# A nanobody against a DUF2577 domain-containing protein from Bacillaceae

The surface covered by the nanobody on its target, a DUF2577 domain-containing protein from Bacillaceae, comprised largely hydrophobic strands and their neighbouring loops, one of them acidic. All structures and binding effects described here were computed rather than measured, and may be mistaken.

Target sequence: MRHVPGEKSDPFSDFAKMIKKTGHNKDVTLAFGIVTKTDPLTVKLDDTGLETSTLVPLGHLLPAYYPAHIIFNDSLGQREASIMIDNELDQNDRVAVIYDDTDNKITGFILDKVEV

Starting nanobody: DVQLVESGGGLVQPGGSLRLSCAASGFTFSSRPMGWFRQAPGKEREFIGAISRRYGKAYYAISERGRFTISRDNSKNTLYLQMNSLRPEDTAVYYCAAARRPGIFTDLDDDIEYWGQGTLVTVSS

Computed backbone of the complex, before any changes:
Amino acid sequence: MRHVPGEKSDPFSDFAKMIKKTGHNKDVTLAFGIVTKTDPLTVKLDDTGLETSTLVPLGHLLPAYYPAHIIFNDSLGQREASIMIDNELDQNDRVAVIYDDTDNKITGFILDKVEV
Amino acid sequence: DVQLVESGGGLVQPGGSLRLSCAASGFTFSSRPMGWFRQAPGKEREFIGAISRRYGKAYYAISERGRFTISRDNSKNTLYLQMNSLRPEDTAVYYCAAARRPGIFTDLDDDIEYWGQGTLVTVSS
């Protein structure tokens, strides 16, 4: 006569809720996807088939400019230059992502390209 | 065959504006960072600025601060240079340039894979 099911609280249901709440990490999904568009940057998630443009690429996937000393293996030697590192995602790139879809709102990050 | 064809050059008065276009063919335009260079008579070719492949982030040589804007339209395979507040010292042949590698653009003219034939801009009162 331990359980009384229903809307009212019982000791086992309350304990189970406590364990679930206490042991709960943030509900983050690791997934793979494919880039379908680059403007806006859009990923189709493998696990749901949904397309989303709400994922934020990590900084190394964005273009950046650096002052640099460039060493040429020729008679030109070493020269100062500005260098753009343009490691942007392309259409059809496979990516690893982490995201949260609480309240049907996908938020998260694109971690990197993956080789498959 | 790879082609980069500049257009939009011409004669303009000081303080005026011009928009240059560079039509690209023969390669995957959207896979390459692109840039603009110019060469004034009797001078070395100089870097103006570059733009990333898809995000469209542009970087400009310090001397061109605020007067020039680089943009691209990957659906039309076209690179643009908007030039405002033009001065007589901006008189030059303007070249578009395609990066050698998809992930890197340097402001060194000998590190460019493809060059256009150029378009002349003359700024004269």

Numbering ran sequentially along each chain, without an antibody scheme. Initially, the nanobody's CDR2 loop met target Pro63, Tyr65 and the acidic Asp86, Glu88 and Asp90, while CDR3 paired with the backbone of target Ser82, Met84 and Asp86. Each step mutated the best nanobody so far, termed the reference.

## Step 1: serine in place of Arg54, asparagine in place of Asp107

What these mutations did to predicted binding was leave it about unchanged, and neither was kept. Ser54 lost the salt bridge to target Asp90 but retained the backbone hydrogen bond to Glu88 and now rested against it, perhaps in compensation. Asn107 reproduced aspartate's contacts with target Ser82.

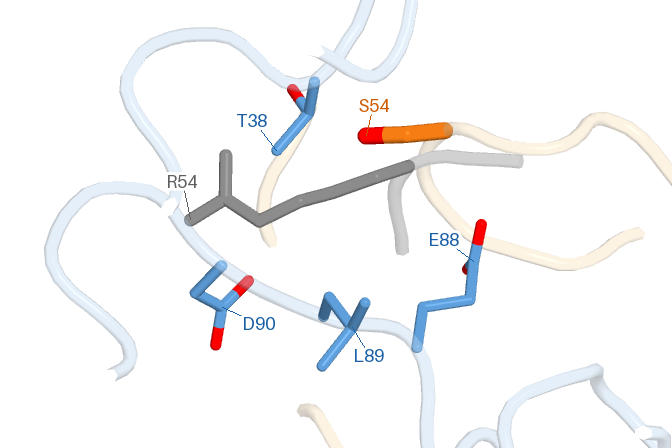
Serine (new, orange) in place of Arg54 (old, gray), with target Glu88 and Asp90 (blue). In every panel, a dashed line is a polar contact in that particular model; the text follows the consensus of the predictions, so the two can differ.

## Step 2: tyrosine in place of Arg53, leucine in place of Thr106

With this pair, predicted binding went down. Arg53 had formed salt bridges with target Asp86 and Asp90, and Thr106 had lain against target Ile70 and Ile83. The variant could not be placed reliably, so lost charge pairing was only a possible cause.

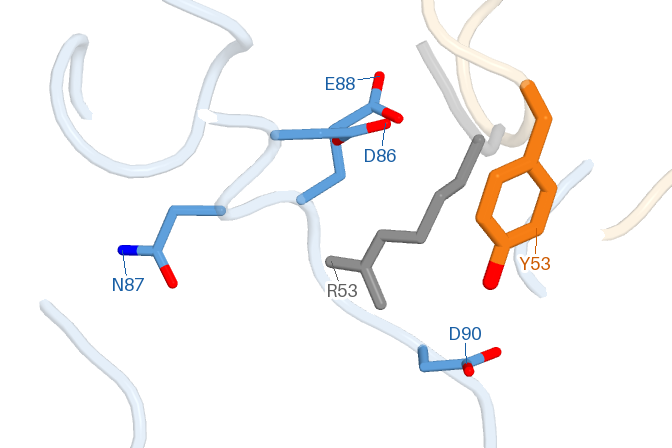
Tyrosine in place of Arg53, with target Asp86, Glu88 and Asp90.

## Step 3: tyrosine in place of Arg53, phenylalanine of Arg54, arginine of Lys57, proline of Phe105

The modelled interaction lost much strength against the reference, and its geometry was uncertain. Both arginines facing target Asp90 were gone. Proline, lacking an amide hydrogen, may also have disrupted backbone pairing with target Met84.

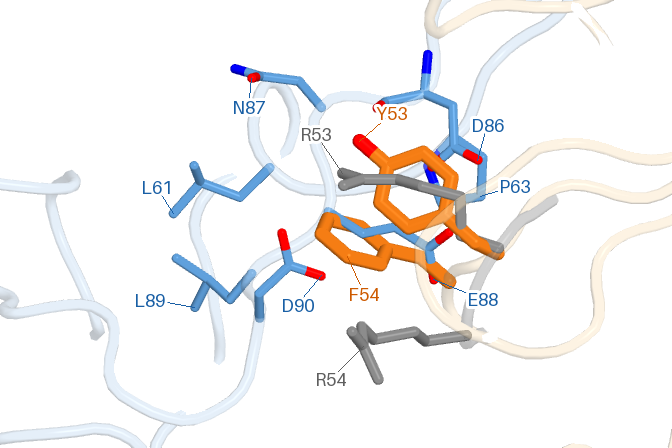
Tyrosine and phenylalanine in place of Arg53 and Arg54, superposed on the reference pose, with target Asp86, Glu88 and Asp90.

## Step 4: serine in place of Pro33, tryptophan in place of Leu108

These mutations seemed to hurt predicted binding. Pro33 had contacted target Met84, and Leu108 target Phe72, Arg79 and Ala81. Tryptophan may have been too bulky there, although no dependable complex emerged to show it.

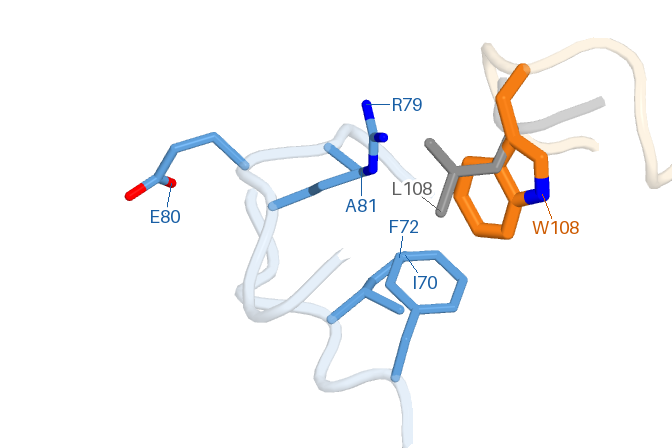
Tryptophan in place of Leu108, with target Phe72, Arg79 and Ala81.

## Step 5: leucine in place of Phe105, tryptophan in place of Leu108

This variant was predicted to bind less strongly than the reference. Phe105 had covered target Met84, but the new contacts remained unresolved. A second loss involving Trp108 cast suspicion on its size without isolating it.

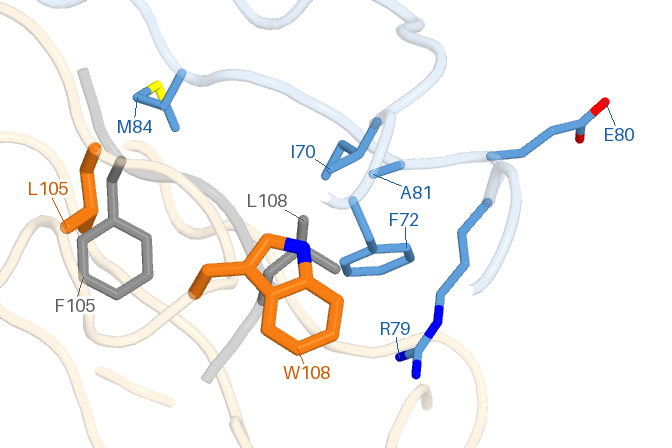
Leucine and tryptophan in place of Phe105 and Leu108, with target Phe72 and Met84.

## Step 6: lysine in place of Arg53, asparagine in place of Gly103

This pair merited attention because it improved predicted binding, and it entered the reference. Lys53 kept the salt bridge to target Asp90, gave up that to Asp86 and settled against Glu88. Asn103 preserved glycine's backbone bond to target Asp86. These contacts did not readily explain the gain.

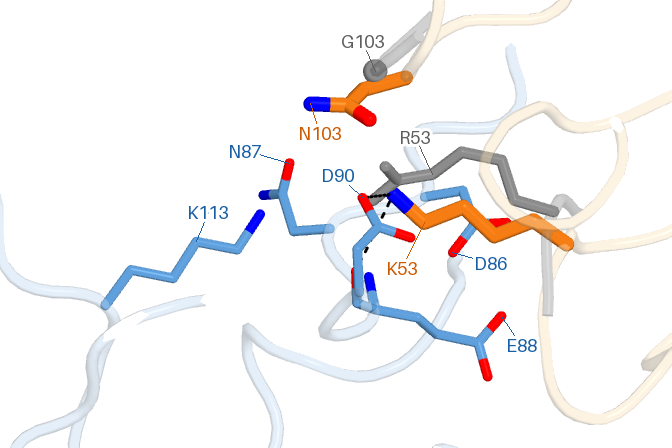
Lysine and asparagine in place of Arg53 and Gly103, with target Asp86, Glu88 and Asp90.

## Step 7: isoleucine in place of Pro33, glycine of Arg54, valine of Lys57, glycine of Asn103

The computed effect of this combination was to weaken binding. Ile33 met target Met84 and Asp86 more closely, while Val57 and Gly103 maintained their predecessors' contacts. Gly54 lost arginine's packing against target Thr38 and Glu88, and binder Asp110 its salt bridge to target Arg79, either of which could have contributed.

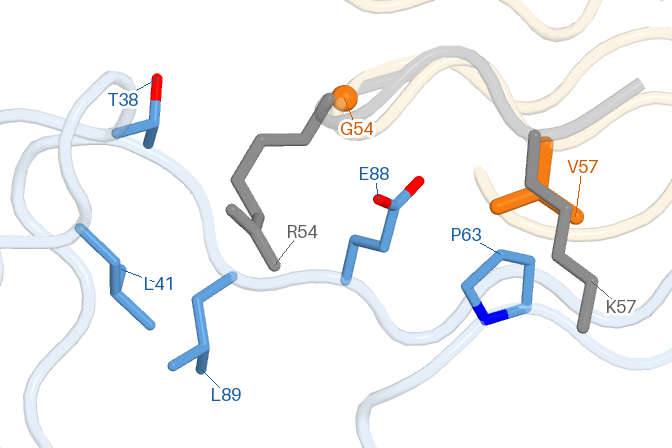
Glycine and valine in place of Arg54 and Lys57, with target Thr38, Pro63 and Glu88.

## Step 8: valine in place of Lys57, leucine of Tyr59, lysine of Pro102, proline of Asp107

Here predicted binding went up, and all four mutations were carried forward. Val57 reached target Tyr65 as well as Pro63. Leu59 surrendered tyrosine's hydrogen bond to target Pro63 but lay across Tyr65, Ser82, Ile83 and Met84. Lys102 only grazed the acidic loop, and Pro107 kept contact with target Ala81 while losing the hydrogen bonds to Ser82. A better hydrophobic fit plausibly outweighed the polar losses.

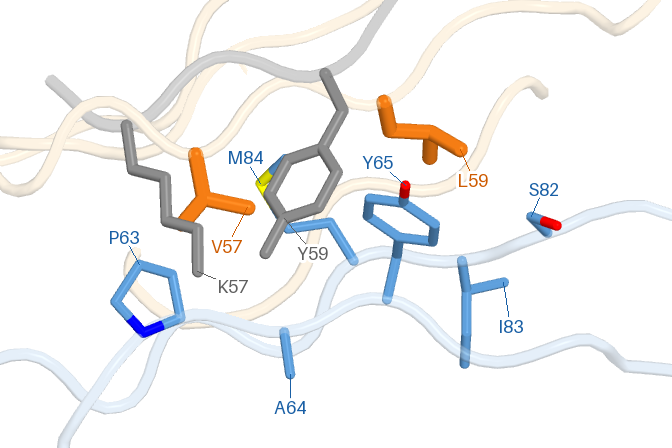
Valine and leucine in place of Lys57 and Tyr59, with target Pro63, Tyr65 and Met84.

## Step 9: arginine in place of Lys53, threonine in place of Pro107

The predicted interaction lost strength against the reference. Arg53 restored the salt bridge to target Asp86, and Thr107 the hydrogen bonds to target Ser82. However, binder Tyr55 and Val57 parted from target Pro63 and Tyr65, respectively, suggesting that the polar gains came at a cost in packing.

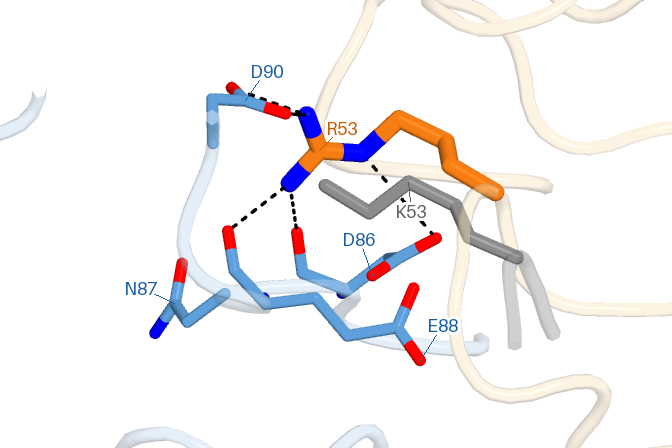
Arginine in place of Lys53, with target Asp86, Glu88 and Asp90.

## Step 10: glycine in place of Lys53, histidine of Asn103, tryptophan of Phe105, leucine of Pro107

This set seemed to hurt modelled binding severely. Gly53 forfeited lysine's hydrogen bonds and salt bridge to the acidic loop, and the nanobody shifted, with Leu107 meeting target Tyr65. His103 added a hydrogen bond to target Asp86 and Trp105 covered target Met84, apparently without making up the loss.

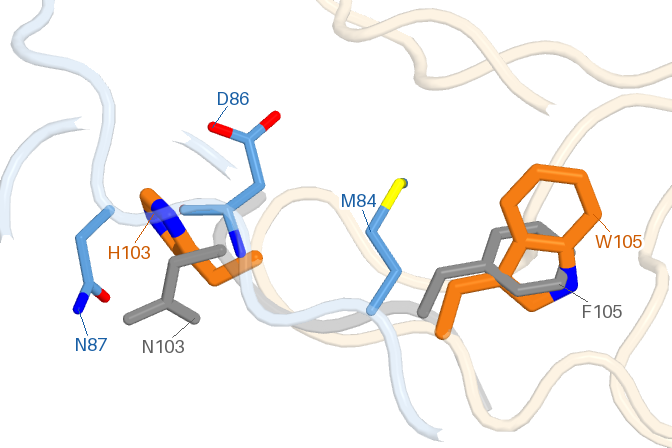
Histidine and tryptophan in place of Asn103 and Phe105, with target Met84 and Asp86.

## Step 11: arginine in place of Lys53, tyrosine of Leu59, asparagine of Pro107, glutamate of Asp109

The variant was expected to bind less strongly than the reference. Arg53 paired with target Asp86 and Asp90 but lacked lysine's backbone bonds, and Tyr59 lost target Ile83. Asn107 scarcely reached target Ala81, and position 109 still made no lasting contact. Binder Asn103 also released target Asp86, consistent with looser seating.

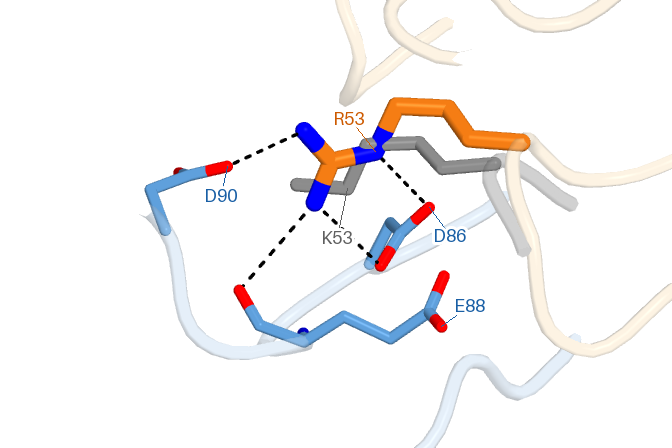
Arginine in place of Lys53, with target Asp86 and Asp90.

## Step 12: glutamine in place of Pro33, isoleucine in place of Thr106

This pair was notable for hardly moving predicted binding, and the reference stood. Gln33 contacted target Asp86 as proline had, whereas Ile106 only brushed target Ile83, against which threonine had packed. Both positions appeared to tolerate some variation.

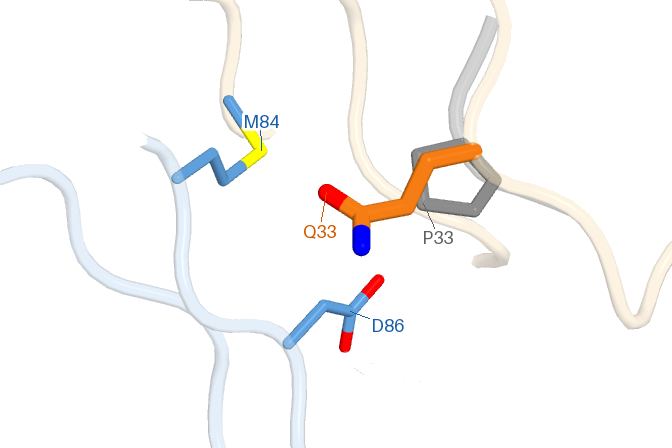
Glutamine in place of Pro33, with target Met84 and Asp86.

## Step 13: threonine in place of Lys53, arginine of Tyr55, lysine of Leu59, glutamate of Leu108

What these mutations did to predicted binding was weaken it greatly. No trustworthy arrangement was found. Besides removing the charge facing target Asp90, they introduced charges where Tyr55, Leu59 and Leu108 had covered nonpolar target residues such as Leu62, Ile83 and Phe72. Burying those charges would probably be costly.

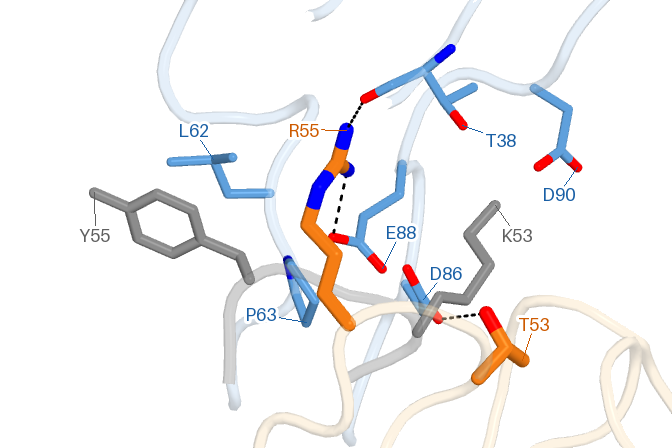
Threonine and arginine in place of Lys53 and Tyr55, with target Leu62, Pro63 and Asp90.

## Step 14: isoleucine in place of Pro33, serine in place of Arg101

Computed binding rose with this pair, which joined the reference. Ile33 rested on target Asp86 like proline, and neither residue at 101 held a stable target contact. Binder Asn103 gained a hydrogen bond to the target Asp86 backbone, so the benefit may have been indirect.

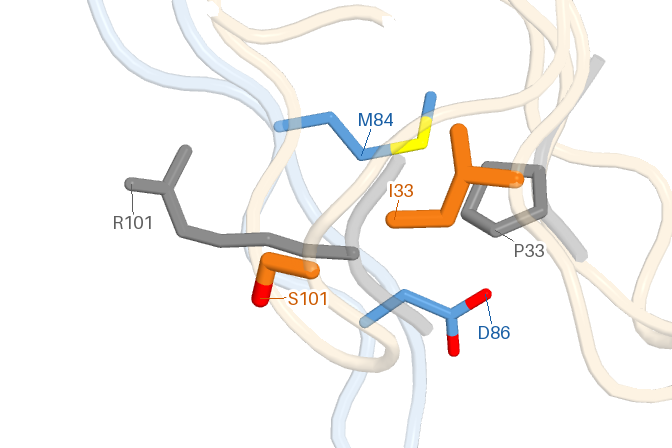
Isoleucine and serine in place of Pro33 and Arg101, with target Met84 and Asp86.

## Step 15: arginine in place of Lys53, glycine in place of Arg54

The modelled interaction fell far below the reference in strength. Arg53 added a salt bridge to target Asp86, but Gly54 lost the packing against target Thr38 and Glu88, the hydrogen bond to Leu89 and the salt bridge to Asp90. The missing side chain likely mattered, though its effect was not isolated.

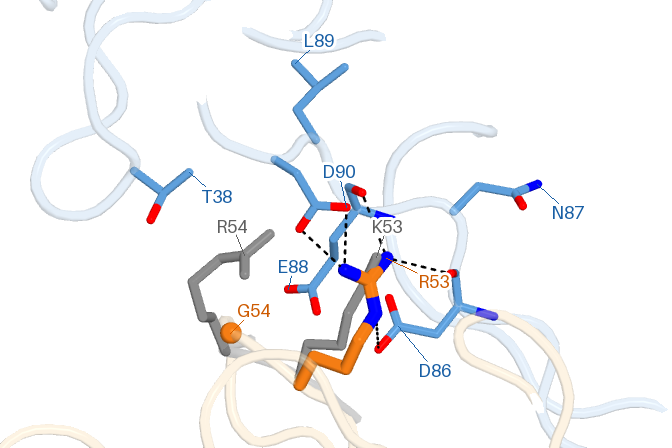
Arginine and glycine in place of Lys53 and Arg54, with target Thr38, Leu89 and Asp90.

## Step 16: lysine in place of Arg32, arginine of Lys53, tyrosine of Leu59, asparagine of Ser101

Together these seemed to harm predicted binding. Positions 32 and 101 still formed no persistent contacts. Arg53 again bridged to target Asp86, while Tyr59 traded contact with target Ile83 for a hydrogen bond to Ser82. That exchange, or binder Tyr55's lost backbone bond to target Glu88, may have been unfavorable.

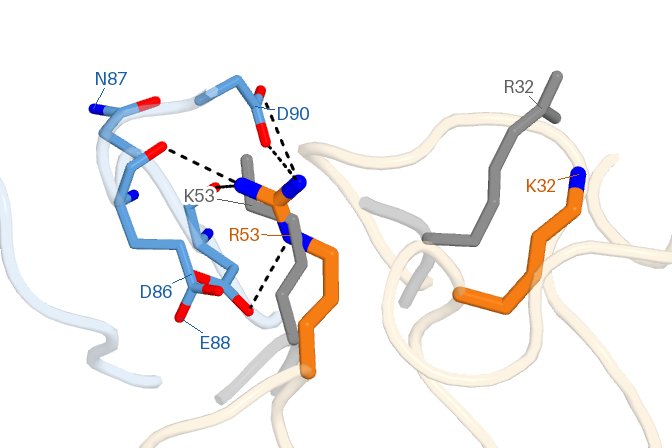
Lysine and arginine in place of Arg32 and Lys53, with target Asp86, Glu88 and Asp90.

## Step 17: lysine in place of Ser31, histidine in place of Ser52

This variant was predicted to bind far less strongly than the reference. Ser31 had merely skirted target Asp90, whereas Ser52 had nestled against target Pro63 and Met84. Histidine may have crowded that site, but the variant's placement was too uncertain to tell.

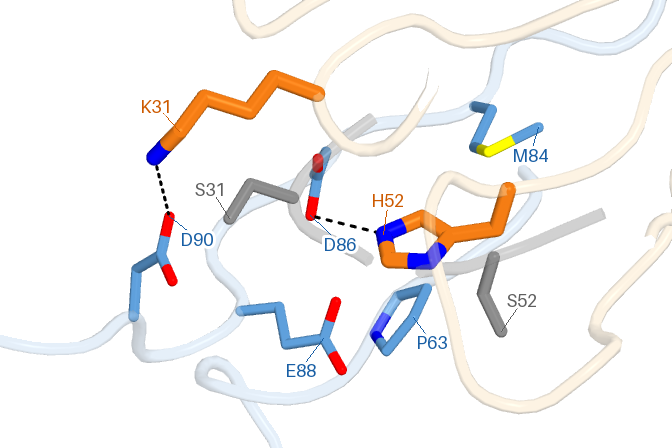
Lysine and histidine in place of Ser31 and Ser52, with target Pro63, Met84 and Asp90.

## The final design and the target's preferences

The best design came from step 14: DVQLVESGGGLVQPGGSLRLSCAASGFTFSSRIMGWFRQAPGKEREFIGAISKRYGVALYAISERGRFTISRDNSKNTLYLQMNSLRPEDTAVYYCAAARSKNIFTPLDDDIEYWGQGTLVTVSS

It carried Ile33, Lys53, Val57, Leu59, Ser101, Lys102, Asn103 and Pro107. Its predicted binding far exceeded that of the starting nanobody, with moderate confidence in the interface.

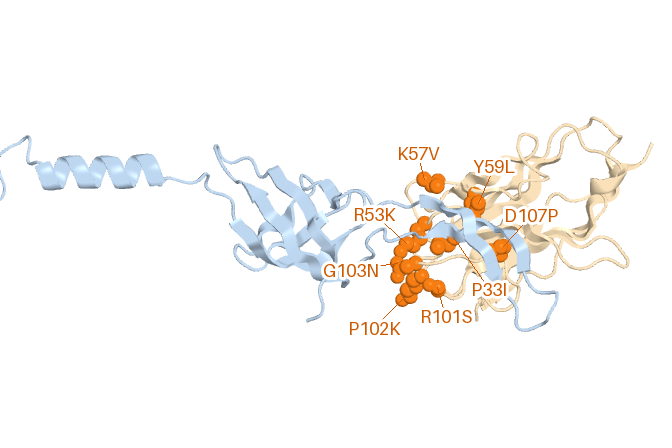
The final complex, with the target pale blue, the nanobody pale orange and its mutated side chains as orange spheres.

The predictions favored positive side chains against the target's acidic loop, specifically binder Lys53 and Arg54. Over the nonpolar surface they favored Tyr55 on target Leu62 and Pro63, aliphatic Val57 and Leu59 around target Tyr65, and Leu108 on target Ile70 and Phe72. Binder Ser52 remained small, and Asn103 and Phe105 paired through their backbones with target Asp86 and Met84.

The predictions disfavored variants with glycine at binder position 54, a neutral residue at 53, histidine at 52, tryptophan at 108, proline at 105 or new charges over the hydrophobic surface. Every return to Arg53 also fared worse, despite its additional salt bridge. Because mutations always came in groups, these preferences applied to combinations, and no single residue's contribution was established.